# Substitutions in a minibinder against ribonuclease Sa

The target is bacterial guanyl-specific ribonuclease Sa.

Target sequence: MAPSASSTKPAAADGTCDLSGLPPEADKTVELIQAGGPFPYPRNDGVVFGNYEGRLPKHERGYYHEYTVPTPGSKHRGKRRIVTGGAPQNDPPEYYYTGDHYESFCLIGGM

Starting binder sequence: MSKKEKNKKFRKELMKLLIELMEVAKKMGLTTLYKNPEEMYKFLEKHPDKVELLIEQAQDLFRYVDDKYGEKNKKAKELAKRHNKIWEEQ

Modelled complex:
């Protein structure tokens, strides 16, 4: 076996992922985004995501919005999020997934 | 206190809190809304009609900092509590 010389890729849109490989709660979150809600965390879901660490491509304020991907059995929002990019907000061209609280993202393919 | 006076007090306290948030966010390596408070105030002097936009931007940053750092960073948790208290007194 060849040794791995590299590298966990850094966060931020480093690659793509398939929705089928994500937690099944991600499917539901996409459904809710496309339906316009109602969302499980109304004070947090659908708000502007500021891309404050610059892990996603740079765009003006309002390009990105974030949504909770619930973690089963947890009373807290957990670390799983979907971030949408572009308009319209309920049918955006880009969906990004993070399972580690915005430390890394993958672009969900086939969306 | 009159409605006008409550609104002025609310905005003043929120601006003070935003200044602290920008300093904490900068130490965390986050992109802040303005480089420093002076730039923020100069912007508002020229665009007084944009105060609500600044408040929205501040709320987004507070929400993010609380969400990501509030359980791990005592200053972030403190700021979130103060932010929520200001809104409750509104």
């Amino acid at each position: 076996m060849a040794p791995s010389a590299s590298s966990t890729k850094p966060a931020a849109a480093d690659g793509t992922c398939d929705l089928s490989g994500l937690p099944p709660e991600a499917d539901k979150t996409v459904e809710l985004i496309q339906a316009g809600g109602p969302f499980p965390y109304p004070r947090n879901d659908g708000v502007v995501f500021g891309n404050y660490e610059g892990r996603l491509p740079k765009h003006e304020r309002g390009y990105y919005h974030e949504y909770t991907v619930p973690t089963p059995g947890s009373k807290h929002r957990g670390k799983r999020r979907i971030v949408t990019g572009g308009a319209p907000q309920n049918d955006p061209p880009e969906y990004y997934y993070t399972g580690d609280h915005y430390e890394s993202f993958c672009l969900i393919g086939g969306m | 206190m009159s409605k006008k006076e409550k609104n002025k007090k609310f905005r003043k306290e929120l601006m003070k809190l935003l200044i602290e948030l920008m300093e904490v966010a900068k130490k965390m390596g986050l992109t802040t809304l303005y480089k420093n408070p002076e730039e923020m105030y100069k912007f508002l002097e020229k665009h007084p009609d944009k105060v609500e936009l600044l408040i929205e931007q501040a709320q987004d940053l507070f929400r993010y900092v609380d969400d990501k750092y509030g359980e791990k960073n005592k200053k972030a948790k403190e700021l979130a509590k103060r932010h929520n208290k200001i809104w409750e007194e509104q």

All structures and substitution effects here are inferred from a model's predictions, not measured.

## Step 1: L30K+E56K+K68R

L30K+E56K+K68R is expected to reduce affinity sharply. In the starting binder, loop residue L30 rests against target Y52 and E53. On helix 3, E56 grazes target R61, and K68 forms salt bridges with target E53 and E103. The variant cannot be placed reliably. A lysine beside target R61 may be repelled, and arginine at 68 keeps the charge but changes its geometry.

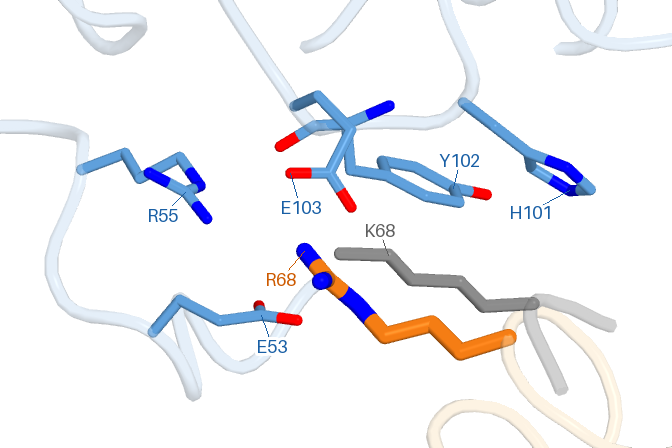
K68R overlaid on the earlier pose near target E53, R55 and E103, with the old side chain gray, the new one orange and target residues blue. Throughout, dashed lines are the polar contacts of just the one model drawn; only those that persist from model to model count as bonds in the text.

## Step 2: L30V+K46E+Q57S

By the model, L30V+K46E+Q57S is more likely to bind, and it becomes the best design so far. The smaller V30 still lies against target Y52 and E53. S57 hydrogen-bonds to target R61, where glutamine only packed, while position 46 on helix 2 makes no lasting contact in either form. The new hydrogen bond may help, but the three substitutions are carried forward untested individually.

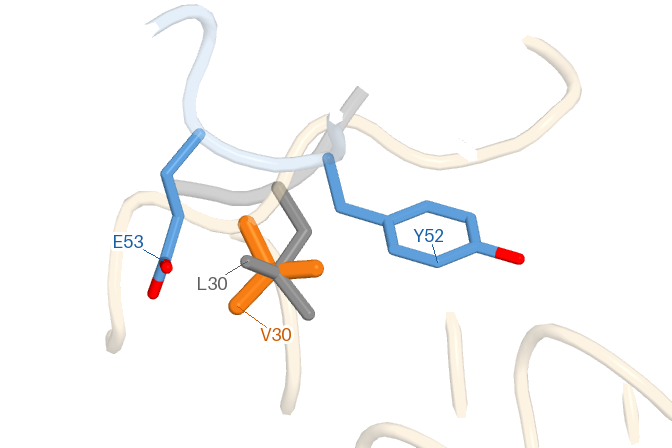
L30V beside target Y52 and E53.

## Step 3: D67V+Y69H

Predicted affinity falls steeply with D67V+Y69H. Binder D67, on helix 3, forms salt bridges with target R77 and R81 and hydrogen bonds with target H101 and Y102, while binder Y69 hydrogen-bonds to target E53. Valine offers this polar pocket neither charge nor side-chain hydrogen bonds, which may be why no dependable complex emerges.

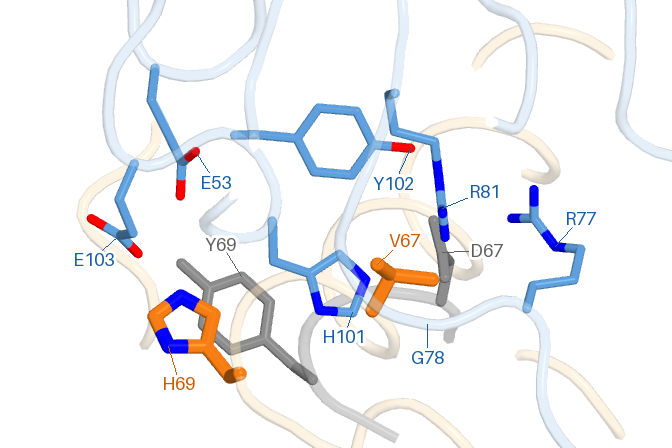
D67V+Y69H overlaid on the earlier pose near target E53, R77, R81 and H101.

## Step 4: E56K+D60S+R63L

E56K+D60S+R63L makes binding much less likely in the model. Binder position 60 trades its salt bridge with target R61 for hydrogen bonds to target V48 and Y52. L63 packs against target V47, as the arginine did. K56 makes no stable contact, and binder S57 loses its bond to R61. The new bonds apparently do not compensate for releasing that target arginine.

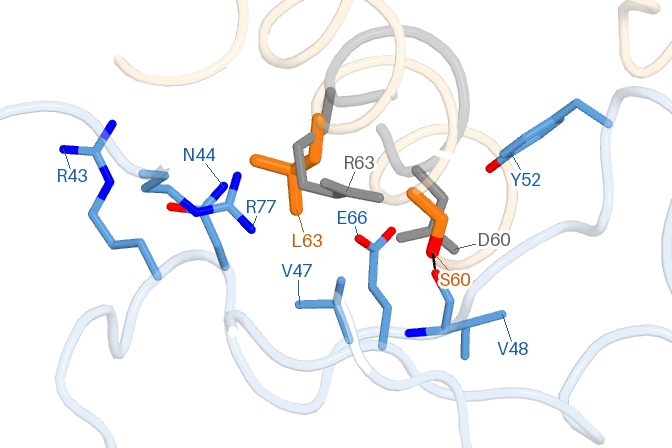
D60S+R63L with target V47, V48 and Y52.

## Step 5: T31I+V65F

A large loss of affinity is expected from T31I+V65F. T31, on binder helix 2, holds the backbone of target Y52 through both its main chain and its hydroxyl. Isoleucine has no hydroxyl and only brushes target Y52 and E53, and binder V30 also leaves Y52. Position 65 has no persistent target contact before or after, so any effect there is probably indirect.

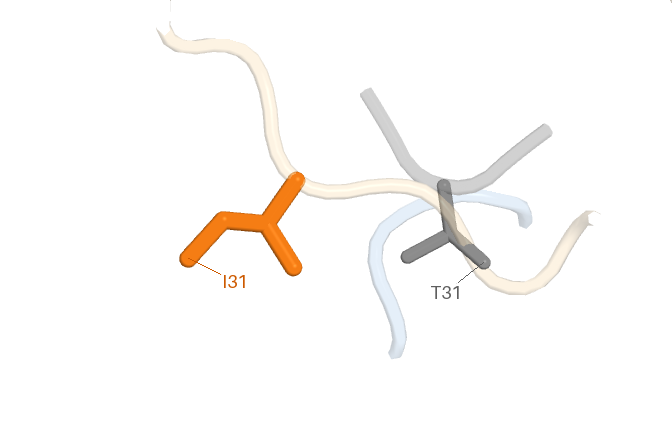
T31I, with the old binder overlaid on the new pose.

## Step 6: S57W+R63H

With S57W+R63H, the model finds binding far less likely. Binder S57 hydrogen-bonds to target R61 and binder R63 leans on target V47, but the variant's contacts are uncertain. Tryptophan may be too bulky for the serine's place, and histidine lacks arginine's long aliphatic stem.

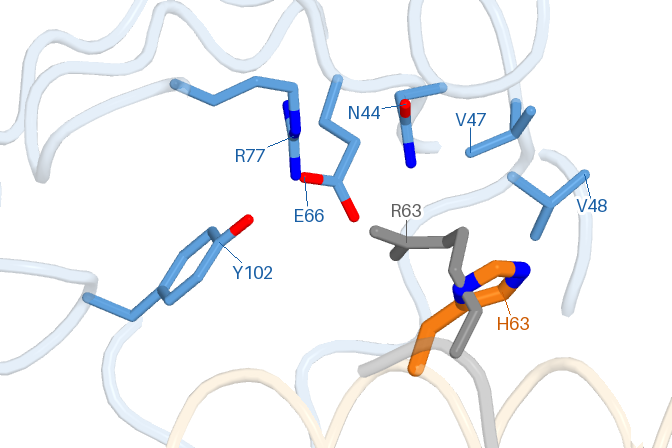
R63H overlaid on the earlier pose near target N44, V47 and V48.

## Step 7: L61F+Y64N+D67S

L61F+Y64N+D67S is predicted to reduce affinity greatly. On helix 3, L61 sits against target Y52, while Y64 nestles among target F49, Y52, E53 and Y102 and hydrogen-bonds to E53. The variant finds no convincing placement. Asparagine probably cannot fill that aromatic patch, and serine at 67 removes the charge facing target R77 and R81.

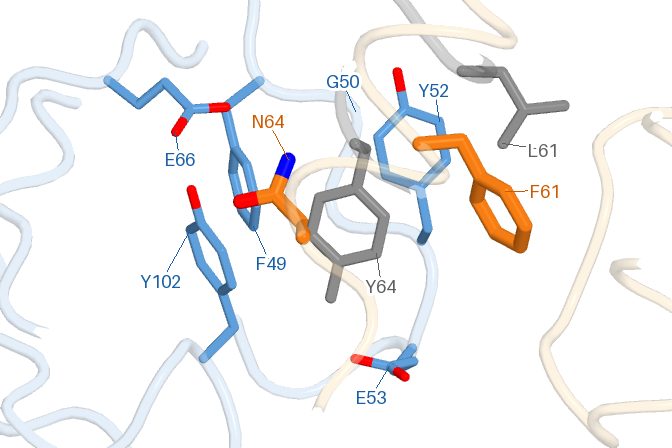
L61F+Y64N overlaid on the earlier pose near target F49, Y52, E53 and Y102.

## Step 8: V30N+D60V+K68N

The modelled chance of binding drops heavily with V30N+D60V+K68N. Binder D60 can no longer offer a charge to target R61, nor binder K68 to target E53 and E103, and the valine lying on target Y52 turns polar. Without a trustworthy structure for the variant, any of these could be responsible.

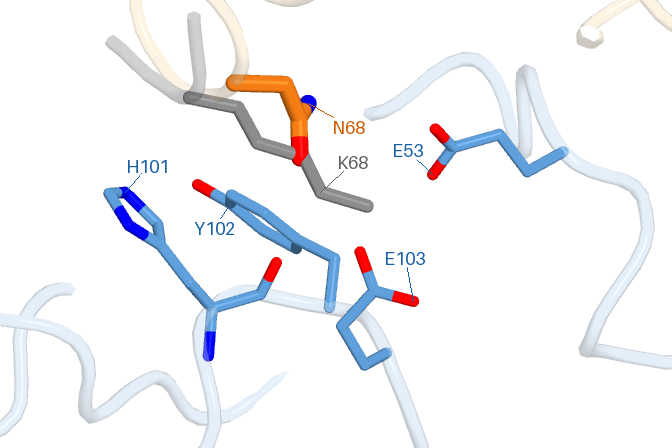
K68N overlaid on the earlier pose near target E53, H101, Y102 and E103.

## Step 9: T31D+L61Y+R63L

T31D+L61Y+R63L is far less likely to bind, by the model. The binder shifts on the target. Y61 keeps the leucine's packing and backbone hydrogen bond with target Y52, but D31 loses the threonine's hold there, and L63 only skims target R43, N44 and V47. An acid at 31 may sit poorly near target E53.

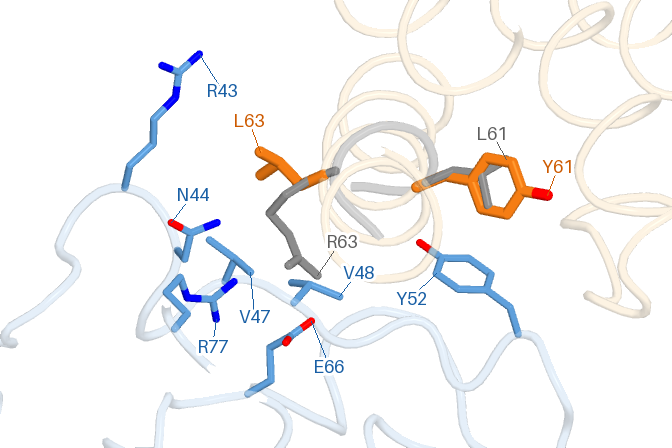
L61Y+R63L with target R43, N44, V47 and Y52.

## Step 10: T31E+S57D

Expected affinity is much lower for T31E+S57D. Both substitutions replace a hydrogen-bonding hydroxyl with a carboxylate, one facing the backbone of target Y52 and the other target R61. No reliable arrangement is predicted. Since an acid should suit an arginine, T31E looks the likelier cause.

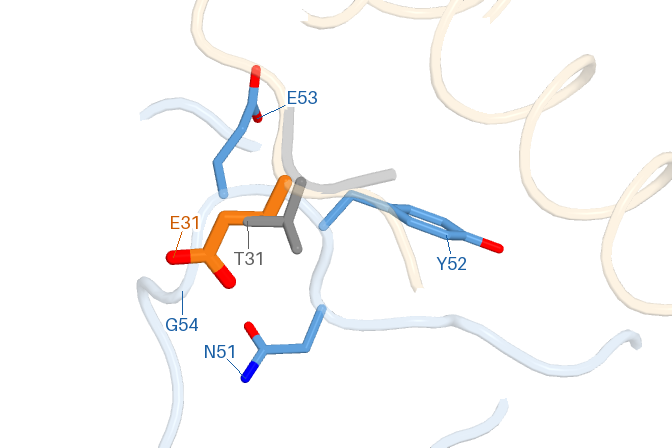
T31E overlaid on the earlier pose near target N51, Y52, E53 and G54.

## Step 11: E39K+E56L

E39K+E56L is expected to reduce affinity substantially. Position 39, on helix 2, has no stable target contact either way, and L56 grazes target R61 as the glutamate did. Elsewhere, binder V30 loses its packing and T31 its hydrogen bonds with target Y52. The substituted residues' own contacts do not explain this.

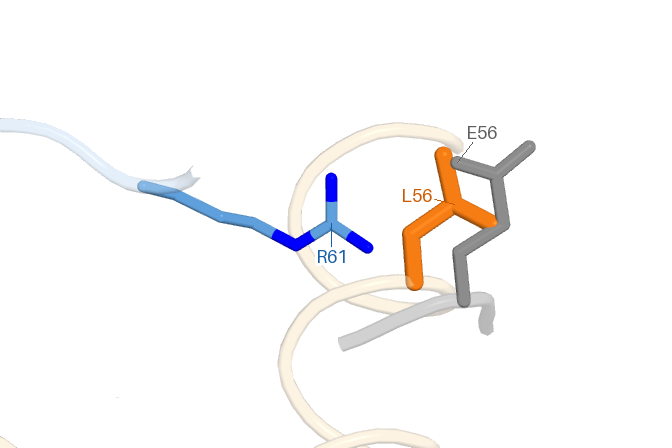
E56L beside target R61.

## Step 12: D67A+K68R

The model rates D67A+K68R much less likely to bind. Alanine removes the binder carboxylate that pairs with target R77 and R81, and the complex becomes uncertain. R68 could in principle still reach target E53 and E103, but it also appears in step 1 and may share the blame.

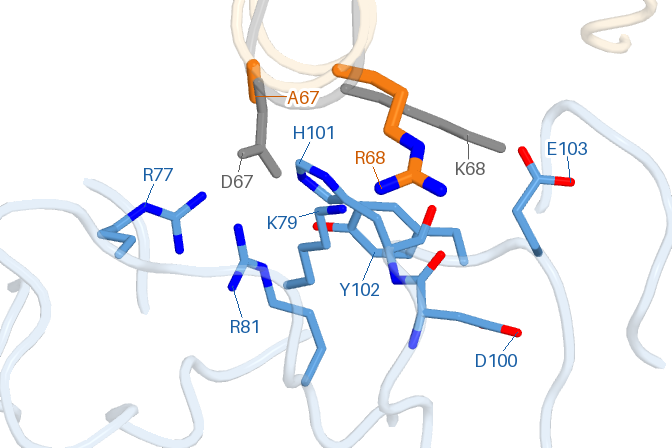
D67A+K68R overlaid on the earlier pose near target R77, R81, H101 and E103.

## Step 13: E56D+D60S

For E56D+D60S, the prediction is a large reduction in affinity. Binder D60 gives up its salt bridge to target R61, and the shortened acid at 56 may be unable to take over. The new contacts cannot be read, but steps 4 and 8 also fit a need for charge at 60.

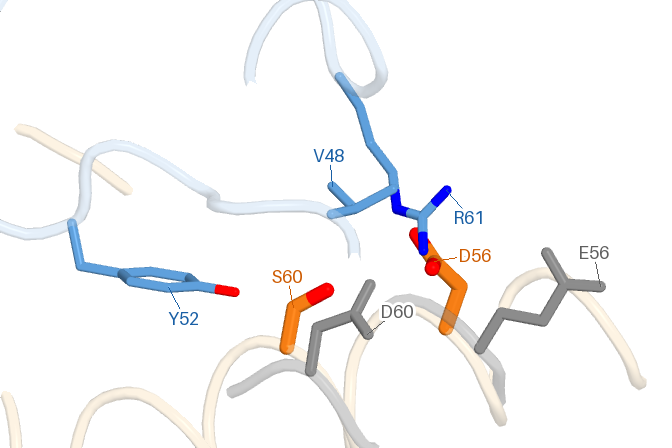
E56D+D60S overlaid on the earlier pose near target V48, Y52 and R61.

## Step 14: V30K+D67T

Binding becomes far less likely in the model with V30K+D67T. Lysine replaces a compact hydrophobic contact with target Y52 and E53, and threonine, though polar, cannot form salt bridges with target R77 and R81. As with valine, serine and alanine at 67, no credible docking results.

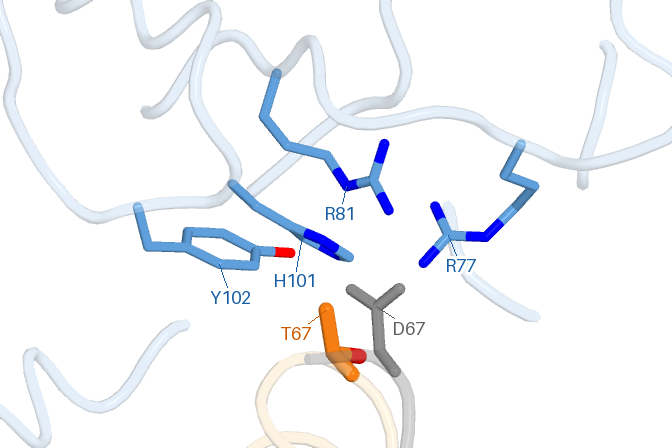
D67T overlaid on the earlier pose near target R77, R81, H101 and Y102.

## Step 15: P37I+E38K

P37I+E38K is expected to enhance affinity greatly, giving a new best design so far. Neither helix 2 position contacts the target steadily, before or after, yet the interface rearranges. Binder N36 now hydrogen-bonds to the backbone of target Y52, while T31 loses its bonds and V30 its packing there. Binder T32 settles against target E53, and binder E56 against target R61.

Removing proline restores a backbone amide and may let helix 2 reseat, though the charge reversal at 38 could matter too. The T31 bonds also vanish in step 11, so their replacement here may be the important difference.

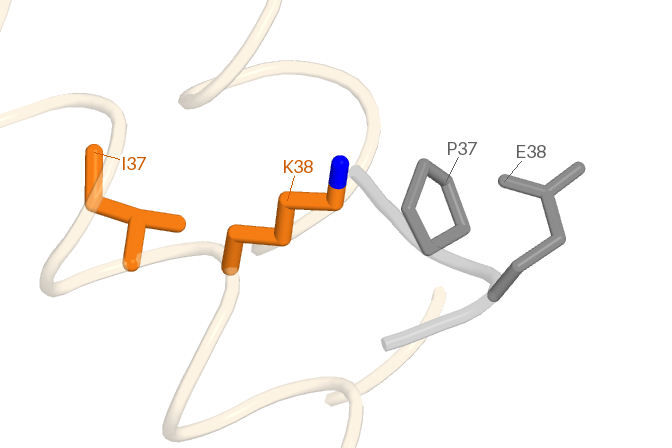
P37I+E38K, with the old binder overlaid on the new pose.

## Step 16: E56D+S57D

E56D+S57D leaves predicted affinity about unchanged and is not kept. Shortening binder E56 costs its packing and salt bridge with target R61, but D57 gains a salt bridge to that arginine and retains the backbone hydrogen bond to target Y52. The two effects plausibly cancel.

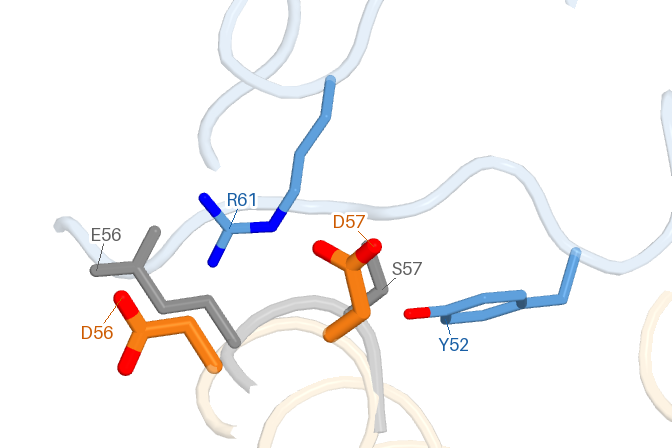
E56D+S57D with target Y52 and R61.

## The resulting design and what the target favors

The best design overall carries L30V+P37I+E38K+K46E+Q57S and is, by the model, far more likely to bind than the start, with a confidently predicted interface.

Final sequence: MSKKEKNKKFRKELMKLLIELMEVAKKMGVTTLYKNIKEMYKFLEEHPDKVELLIESAQDLFRYVDDKYGEKNKKAKELAKRHNKIWEEQ

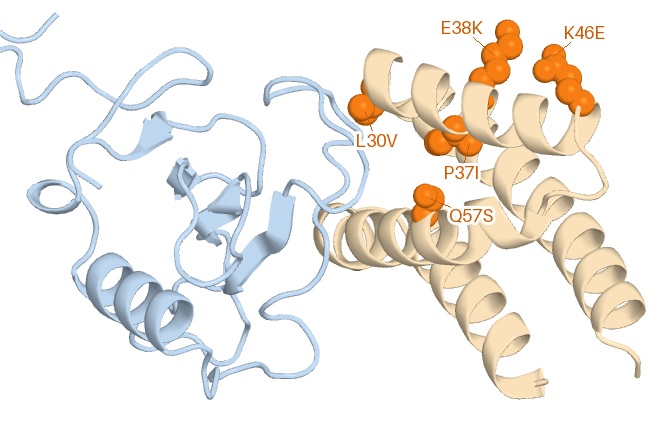
The final complex, with the target pale blue, the binder pale orange and side chains that differ from the start as orange spheres.

Because substitutions always come in groups, preferences at single positions are inferences. The predictions favor a binder whose helix 3 matches the target's charges: D67 facing target R77 and R81, K68 facing target E53 and E103, and D60 facing target R61, with another acid at either 56 or 57. Between these, binder L61 and Y64 supply hydrophobic and aromatic surface around target Y52, R63 covers target V47, and Y69 hydrogen-bonds to target E53.

Beside that helix, the predictions favor a compact hydrophobic residue at 30 and a neutral hydrogen-bonding partner for the backbone of target Y52, either T31 or, with I37 and K38 present, N36. They disfavor combinations that neutralize D60 or D67, shrink Y64, put an acid at 31, place lysine at 30 or 56, or put a bulky side chain at 57.